A β-sheet offers a binder a mixed chemical problem: nonpolar side chains that can be buried lie beside charged ones that need either water or a partner. The site considered here, on the Activator of Hsp90 ATPase homolog 1-like protein from Kytococcus sedentarius, was such a surface, made mostly of strands and adjoining loops. All structures and effects on binding were estimated by computer modelling, and none was measured.

Target sequence: MVRMDAVQHADAVTRRVESLAAGHVVALSRVLPGRPRTVWPVLTEVLTERVRQLVAEQVEEPASWRGRWEEGRRTGWVAIDLGLDGGQTVLTVQHAVPDDEAWQELGPAGVGLRWDAVLRELGERLEADGGTAAAGQDEDFLAAVTELWVVAHVQAGAPAARAGAAADRAARGAGPA

Starting binder, a 79-residue minibinder: MAILDMLDESELTPSERFYPELYEFLKEQLDELDNDPDPDNPEKKEARRKALRIGIPQVERILEKQAERLEERRRRRRR

This is the structural model for those sequences.
């Protein structure tokens, strides 16, 4: 198999939205090569580099990370779990956000695109040679994950036009990292 | 709280532990709202407070279902 391109990394993620009265849960899941003990140090490097909003509260290496996402006055709860499955790792992110103006404006892509970038980087680093990010694929990646969040948002009950507009707004804010 | 007493976190998978943790987080959020003496936007504060008052029982129902599944797993292991 040739190394995965950016769109293949995007497609490796399962995305789900669950809406509750108190807020929304944005969930991402992906299979990664290697055992949790192998994945964990790479995950922590990527989180440190890409997600400064995270404030750790309960960390159980190599299995779980718990904490808050702090962005202005907006506080969310984040759970990251690594499970062993057939010699590989299933990584799950569950991120609860309030039902506020940011949710109405950006939908699940508001935080979801940040996690997509994390999971892409993680997947690329864990490929057999510890590869570097493929140049020139960022636009294709962003387009792919933006559409996938529209799908997840609609599956959770949002009207398609609203979901599309929200994801587009979120994508415009997700410039080069 | 009686429902959290019925859940032994050591018997939950890490992914299952999300909802008890979310429950505690939401209660903390409600407490912060109740103790905010000078909110920037009183209408948004009240709307969020009402959402939390509805949403916390909603999560409690999820925890009740988790407790039922955990009891079923316990019965299966005794066979």
């Amino acid at each position: 198999m040739v190394r995965m391109d950016a769109v293949q990394h995007a497609d490796a993620v399962t995305r789900r939205v669950e809406s509750l009265a108190a807020g929304h849960v944005v969930a991402l899941s992906r299979v990664l090569p290697g055992r949790p003990r192998t994945v964990w140090p790479v995950l922590t490097e990527v989180l440190t580099e890409r997600v400064r909003q995270l404030v750790a509260e309960q960390v159980e290496e190599p299995a779980s990370w718990r904490g808050r996402w702090e962005e202005g006055r907006r506080t969310g709860w984040v759970a990251i779990d690594l499970g062993l499955d057939g010699g590989q790792t299933v990584l799950t992110v569950q991120h609860a956000v309030p039902d506020d103006e940011a949710w109405q404006e950006l939908g699940p892509a508001g935080v979801g695109l940040r996690w997509d970038a994390v999971l892409r980087e993680l997947g690329e680093r864990l490929e057999a040679d510890g590869g570097t990010a493929a140049a020139g694929q960022d636009e294709d990646f962003l387009a792919a994950v933006t559409e996938l969040w529209v799908v997840a948002h609609v599956q959770a009950g949002a009207p398609a036009a609203r979901a599309g507009a929200a994801a587009d707004r979120a994508a415009r804010g997700a410039g080069p990292a | 709280m009686a429902i959290l007493d019925m859940l032994d976190e050591s018997e939950l998978t890490p992914s299952e532990r999300f909802y008890p943790e979310l429950y505690e987080f939401l209660k903390e959020q409600l407490d912060e709202l109740d103790n905010d003496p000078d909110p920037d936007n009183p209408e948004k504060k009240e709307a969020r407070r009402k959402a939390l008052r509805i949403g916390i029982p909603q999560v409690e129902r999820i925890l009740e279902k988790q407790a039922e599944r955990l009891e079923e797993r316990r019965r299966r292991r005794r066979r």

In the starting model, the binder's second helix lay across the strands, while its third reached the target's loop at Ala21 and Ala22. Every mutation below was made in the binder, and each mutant was compared with its parent, the best design up to that point.

## Mutant 1: positions 20, 40 and 70

Pro20 to Val, Asp40 to Ala and Leu70 to Ala were together computed to be neutral, and the parent was kept. Positions 20 and 70 had no lasting contact with the target before or after. Asp40, in a binder loop, had formed a salt bridge with target Arg73, which alanine only grazed. The ion pair therefore seemed dispensable, perhaps because water competed well for both charges.

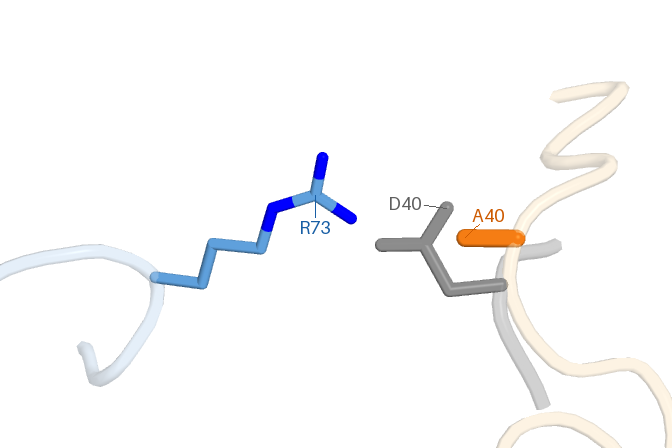
Asp40 to Ala beside target Arg73, with the old side chain in gray, the new one in orange and target residues in blue. The close-ups each come from a single predicted structure, whose polar contacts are dashed; the text counts only contacts that most of the models share.

## Mutant 2: positions 55, 58 and 59

The combination of Gly55 to Ile, Gln58 to Ile and Val59 to Phe was computed to be strongly unfavorable. No reliable binding mode emerged. In the parent's third helix, Gln58 rested on target Leu20 and hydrogen-bonded to the backbone of Ala21, while Gly55 and Val59 brushed the same stretch. Isoleucine could not supply that bond, and the added bulk may have crowded the loop, but these effects could not be separated.

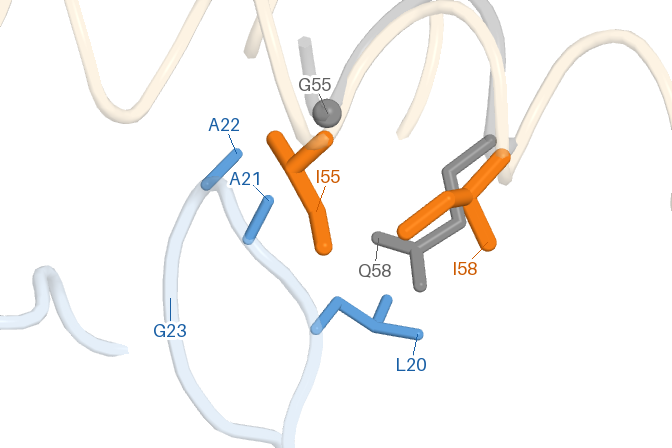
Gln58 to Ile and Gly55 to Ile, overlaid on the parent's pose, near target Leu20, Ala21, Ala22 and Gly23.

## Mutant 3: positions 17, 18 and 19

Arg17 to Tyr, Phe18 to Arg and Tyr19 to Phe were jointly computed to be highly unfavorable. The model could not place this binder with confidence. Phe18 had occupied a patch formed by target Val25, Trp77, Ala79 and Gln94, and Tyr19 had hydrogen-bonded to target Glu18. Putting a charge on that largely nonpolar patch and deleting the hydroxyl plausibly outweighed any benefit from removing Arg17's positive charge near target Arg66.

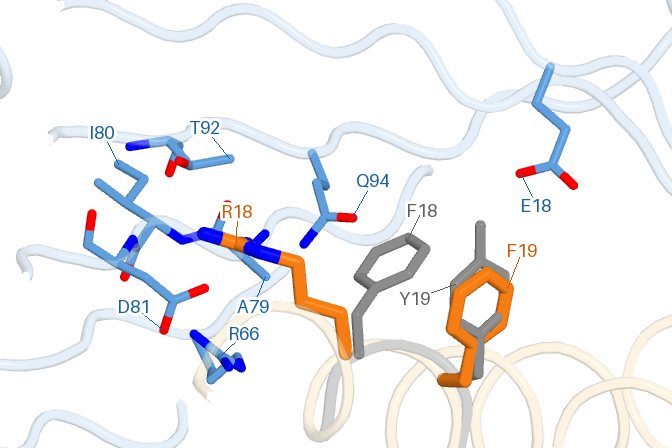
Phe18 to Arg and Tyr19 to Phe, overlaid on the parent's pose, with target Glu18, Arg66, Ala79, Asp81 and Gln94.

## Mutant 4: positions 14, 17 and 58

A mutant carrying Pro14 to Arg, Arg17 to Lys and Gln58 to Leu was computed to be very unfavorable. Its position on the target was uncertain. Pro14 had lain against target Asp81, lysine retained the positive charge at position 17, and leucine lacked the amide with which Gln58 bonded to the backbone of target Ala21. Losing that bond was one possible cause among several.

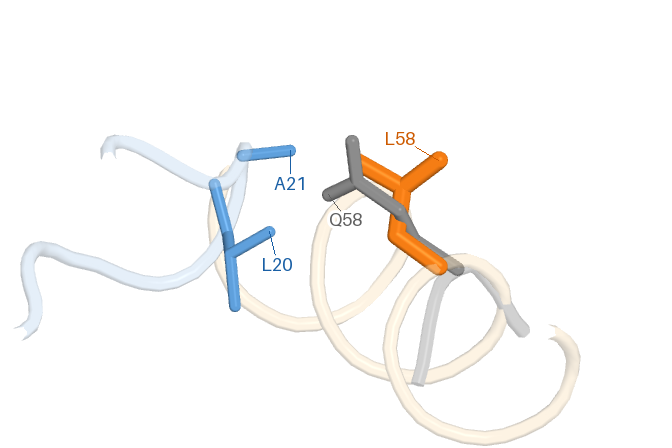
Gln58 to Leu, overlaid on the parent's pose, beside target Leu20 and Ala21.

## Mutant 5: position 21

On its own, Glu21 to Tyr was computed to be strongly unfavorable. The glutamate, in the second helix, had lain against target Arg66 and Trp77 and formed a salt bridge with the arginine. With tyrosine, no dependable complex was predicted, suggesting that a large neutral ring was a poor substitute for a slender acid here.

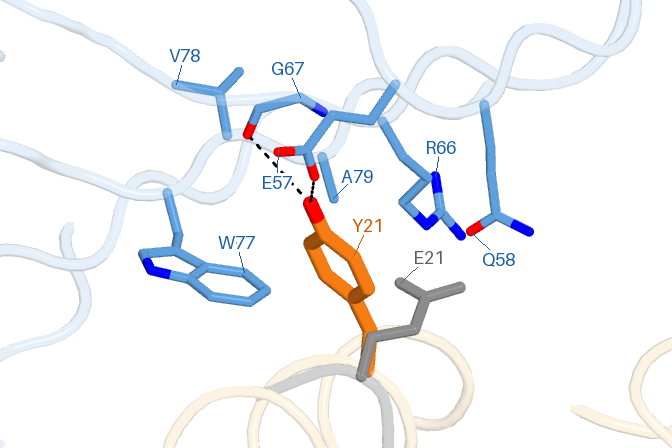
Glu21 to Tyr among target residues including Arg66, Trp77 and Ala79.

## Mutant 6: position 15

Ser15 to Pro was computed to be favorable, and this mutant became the parent. Serine had only skimmed target Gln94. Proline settled against target Asp81, and its backbone accepted a hydrogen bond from Gln94; binder Arg17 also no longer sat close to target Arg66. Proline is well tolerated at the start of a helix, and may have steadied this end of the second helix while adding contact surface.

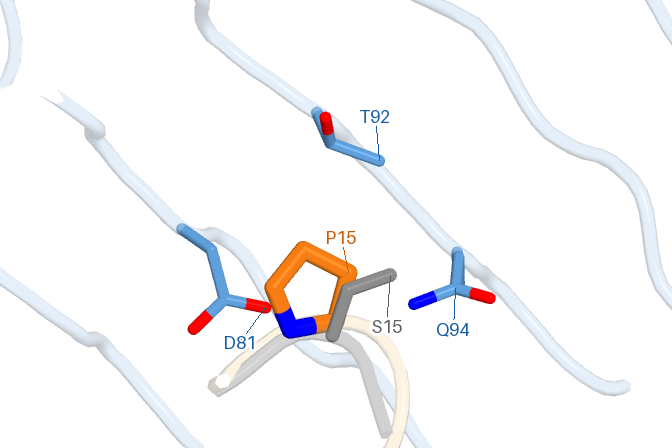
Ser15 to Pro with target Asp81, Thr92 and Gln94.

## Mutant 7: positions 15, 21 and 65

Pro15 to Ser, Glu21 to Asp and Lys65 to Arg were computed to be highly unfavorable as a set. Restoring serine gave up proline's contacts with target Asp81 and Gln94, and a backbone hydrogen bond that Pro14 made to target Arg66 also disappeared. Asp21 still paired with Arg66 and touched target Trp77, while position 65 remained outside the interface. The reversal at position 15 probably contributed, though it may not explain the whole loss.

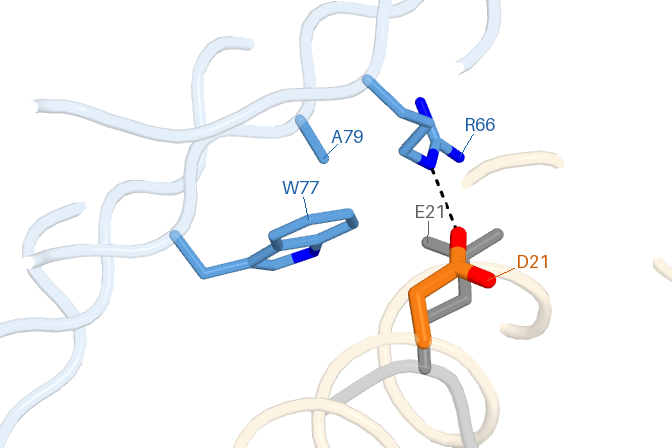
Glu21 to Asp with target Arg66, Trp77 and Ala79.

## Mutant 8: position 44

The single mutation Lys44 to Trp was computed to be markedly unfavorable. Lysine, in the third helix, had formed a salt bridge with target Glu101, whereas tryptophan found no steady partner. Farther away, Pro15 lost its hydrogen bond to target Gln94, and Arg17 paired with target Glu60 while again approaching Arg66. The cost may thus have reflected a wider shift as well as the missing charge.

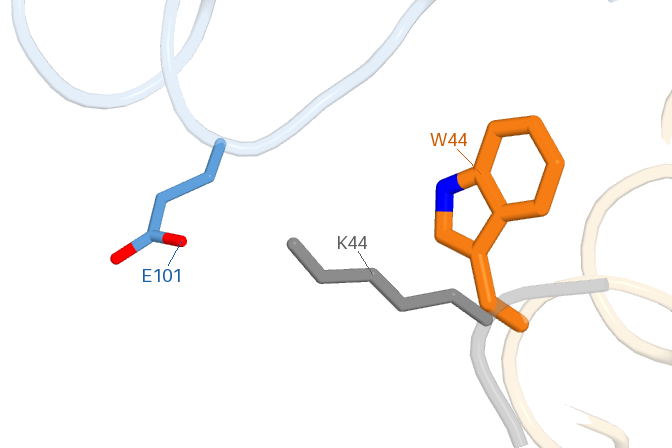
Lys44 to Trp near target Glu101.

## Mutant 9: positions 21, 28 and 58

Taken together, Glu21 to Gln, Glu28 to Asp and Gln58 to Glu were computed to be unfavorable. Gln21 stayed against target Arg66 and Trp77, but a hydrogen bond replaced the salt bridge. Asp28 preserved the ion pair with target Arg68. Glu58 kept its contact with target Leu20 and its bond to the Ala21 backbone, with less packing on Ala21, and Pro15's bond to target Gln94 was lost. Neutralizing position 21 was a plausible but unproven cause.

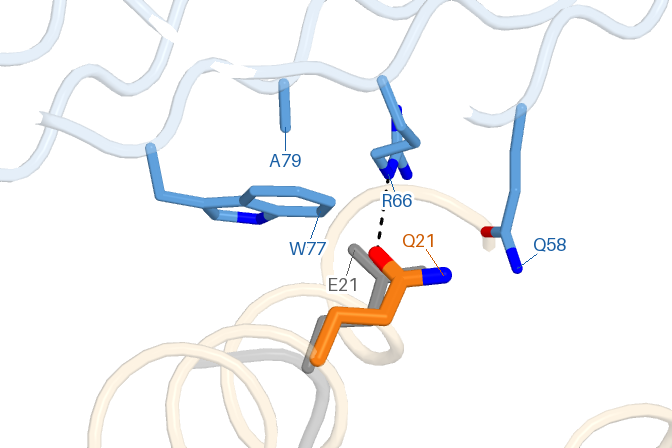
Glu21 to Gln with target Gln58, Arg66, Trp77 and Ala79.

## Mutant 10: positions 15, 18 and 21

Combining Pro15 to Ile, Phe18 to His and Glu21 to Asp was computed to be very unfavorable. No convincing arrangement of the complex was found. The mutant lacked the proline beside target Asp81, offered a more polar ring to the patch around target Trp77, and shortened the acid facing target Arg66. Their separate costs were unknown.

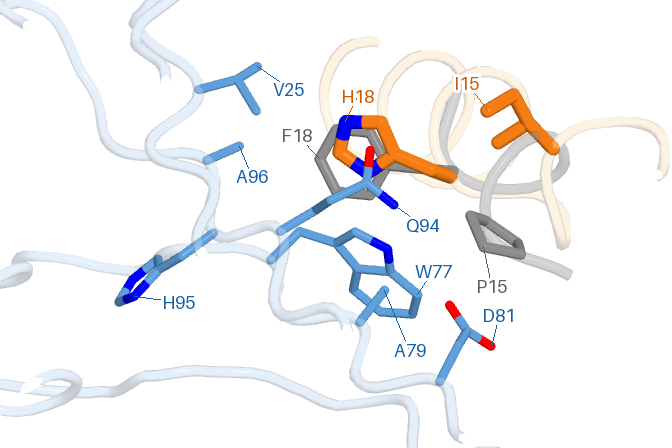
Phe18 to His and Pro15 to Ile, overlaid on the parent's pose, with target Val25, Trp77, Ala79, Asp81 and Gln94.

## Mutant 11: position 40

Asp40 to Glu was computed to make little difference, so aspartate was retained. Despite keeping the charge, the longer side chain lost the salt bridge to target Arg73 and made only glancing contact. As with alanine here, the result implied that this pairing contributed little.

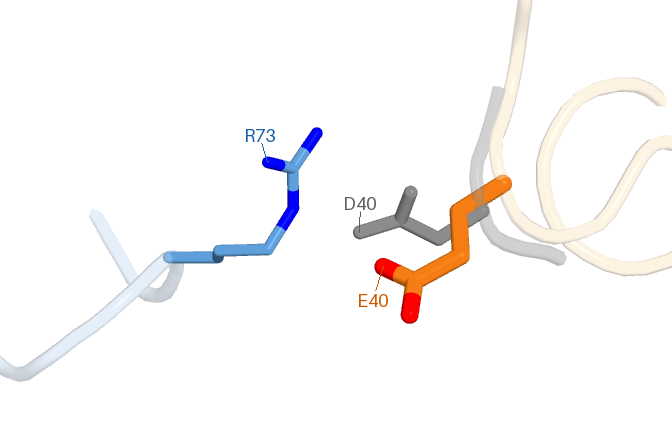
Asp40 to Glu beside target Arg73.

## Mutant 12: position 21

Glu21 to Trp was computed to be strongly unfavorable. The indole still lay against target Arg66 and Trp77, but could form no salt bridge. Binder Phe18 lost contact with Trp77, Pro14 lost its backbone bond to Arg66, and Pro15 shifted from target Asp81 to Thr92. The ring apparently displaced neighboring contacts as well as removing the charge.

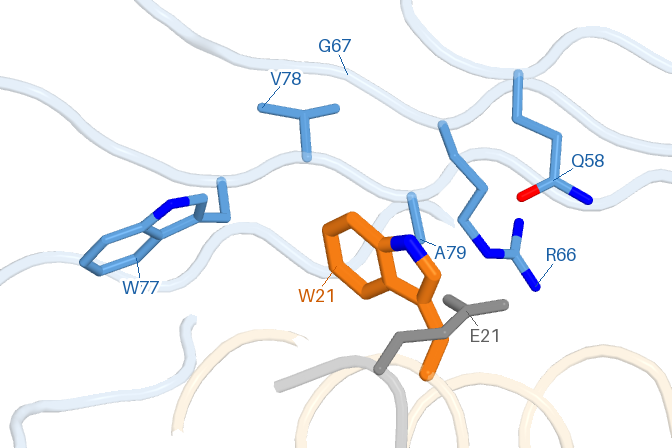
Glu21 to Trp among target residues including Arg66, Trp77 and Ala79.

## Mutant 13: positions 18, 51 and 58

Phe18 to Ser, Ala51 to Met and Gln58 to Trp were computed to be roughly neutral overall, and the parent stood. The binder, however, adopted a different pose. Trp58 left the target's Leu20 and Ala21 region for Val25, Trp77, Ala79 and Ala96, and hydrogen-bonded to Gln94, largely taking over Phe18's patch. Ser18 bonded to target Arg66. Met51, replacing an alanine with little contact, lay on target Thr75 and Gly76 and made a backbone hydrogen bond to Trp77. That both poses covered the patch with an aromatic ring suggested a preference of the target itself.

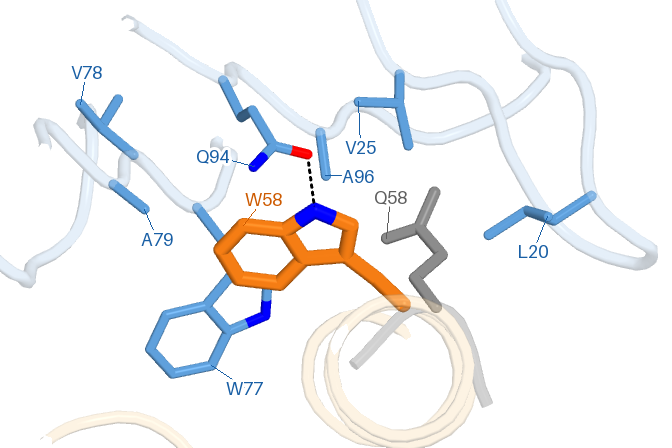
Gln58 to Trp, with the parent laid onto the new pose, near target Leu20, Val25, Trp77, Ala79, Gln94 and Ala96.

## Mutant 14: position 22

Leu22 to Tyr was computed to be favorable and was carried forward in a new parent. Leucine, in the second helix, had scarcely reached target Val25 and Ala96. Tyrosine rested on Ala96, and binder Tyr19 gained contact with Val25. The larger ring probably filled spare room beside the Phe18 patch.

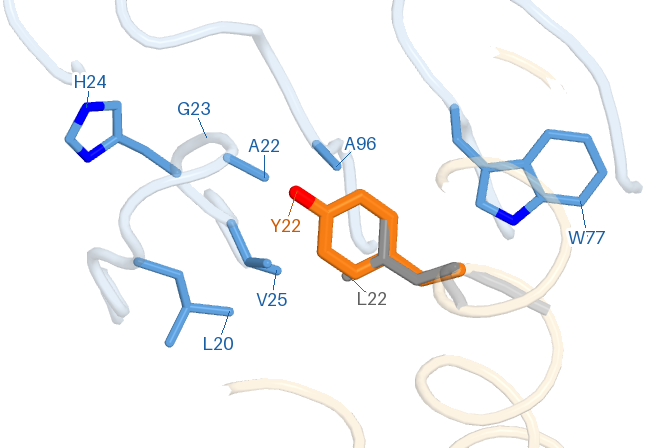
Leu22 to Tyr among target residues including Val25, Trp77 and Ala96.

## Mutant 15: position 21

Made alone, Glu21 to Asp was computed to be essentially neutral, and glutamate stayed. Aspartate preserved the salt bridge with target Arg66 and the packing against Arg66 and Trp77. Binder Tyr22 gained contact with Trp77, but Pro14 and Pro15 lost their backbone hydrogen bonds, Pro15 left target Asp81, and Arg17 and Glu28 came near like charges. Charge therefore seemed to matter more than length at position 21, and those backbone bonds were not indispensable in this parent.

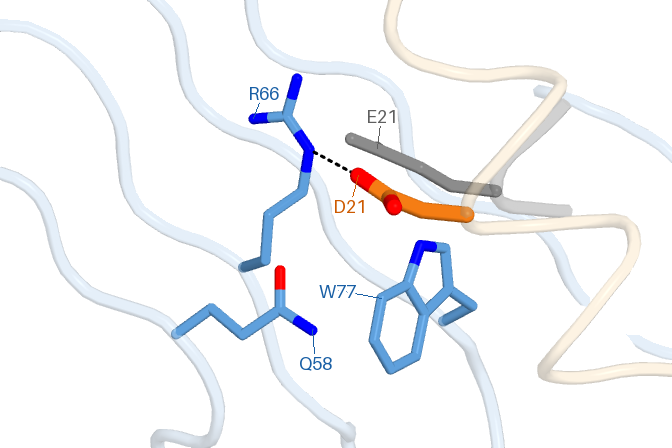
Glu21 to Asp with target Gln58, Arg66 and Trp77.

## Mutant 16: positions 18, 21 and 40

The set of Phe18 to Gln, Glu21 to Asp and Asp40 to Tyr was computed to be highly unfavorable. The binder had no well-defined placement. Asp21 alone had been tolerated, as had loss of the salt bridge between position 40 and target Arg73. Suspicion thus fell on the polar amide replacing Phe18 on the nonpolar patch, although Tyr40 was never tested separately.

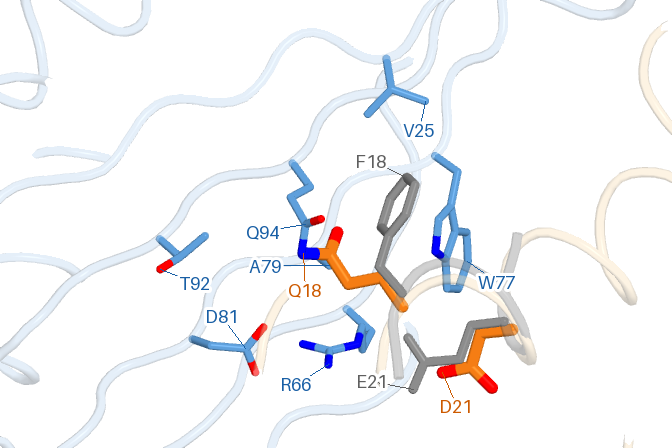
Phe18 to Gln and Glu21 to Asp, overlaid on the parent's pose, with target Val25, Arg66, Trp77, Ala79 and Gln94.

## Mutant 17: positions 7, 14 and 24

Leu7 to Ile, Pro14 to Gly and Glu24 to Leu were together computed to be favorable, and all were kept. Positions 7 and 24 made no persistent target contact in either form. Gly14 retained the backbone hydrogen bond to target Arg66 but gave up the packing on Asp81. Binder Arg17 gained a hydrogen bond to target Ser64, while returning close to the like charge of Arg66. These contacts did not clearly explain the gain, and no single mutation could be credited.

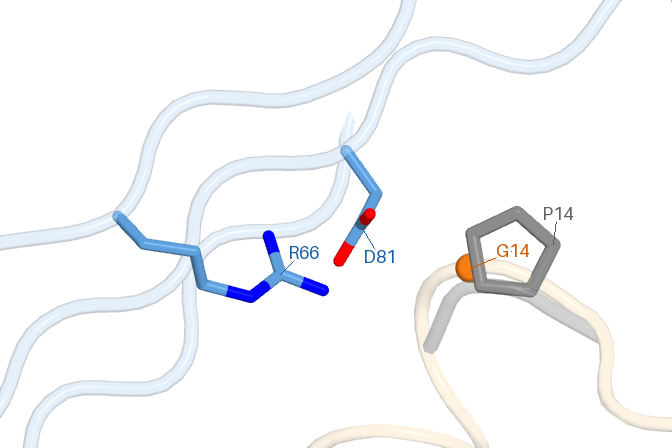
Pro14 to Gly with target Arg66 and Asp81.

## The resulting binder

Mutant 17 was the best design overall. It differed from the start by Leu7 to Ile, Pro14 to Gly, Ser15 to Pro, Leu22 to Tyr and Glu24 to Leu. These mutations were collectively computed to be strongly favorable, and the interface was predicted with confidence.

Final sequence: MAILDMIDESELTGPERFYPEYYLFLKEQLDELDNDPDPDNPEKKEARRKALRIGIPQVERILEKQAERLEERRRRRRR

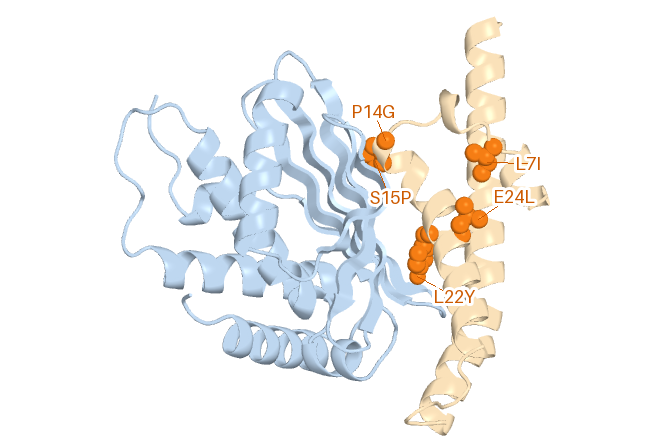
The final complex, with the target in pale blue, the binder in pale orange and side chains that differ from the start as orange spheres.

## What the predictions favored at this site

The predictions favored aromatic cover for the target's Val25, Trp77 and Ala79, supplied by binder Phe18, with Tyr22 extending it to Ala96. Binder Phe25, never varied, covered target Arg68 and Thr75 through Trp77. Beside these rings, the models preferred an acid at position 21, either glutamate or aspartate, facing target Arg66, and proline at position 15 against target Asp81 and Gln94.

In the third helix, binder Gln58 and the untested Arg48 hydrogen-bonded to the backbone of target Ala21 and Ala22, although Gln58 was only ever changed alongside other residues. Salt bridges were not of equal value: the one between binder Asp40 and target Arg73 appeared expendable. Lysine was much preferred to tryptophan at position 44, even though its pairing with target Glu101 was absent from the final model.

The predictions argued against aromatic rings at position 21 and tryptophan at position 44. More tentatively, since the evidence came from combined mutations, they discouraged bulky nonpolar residues against the target's Leu20 to Ala22 stretch, and polar residues at position 18 unless another ring took over its patch.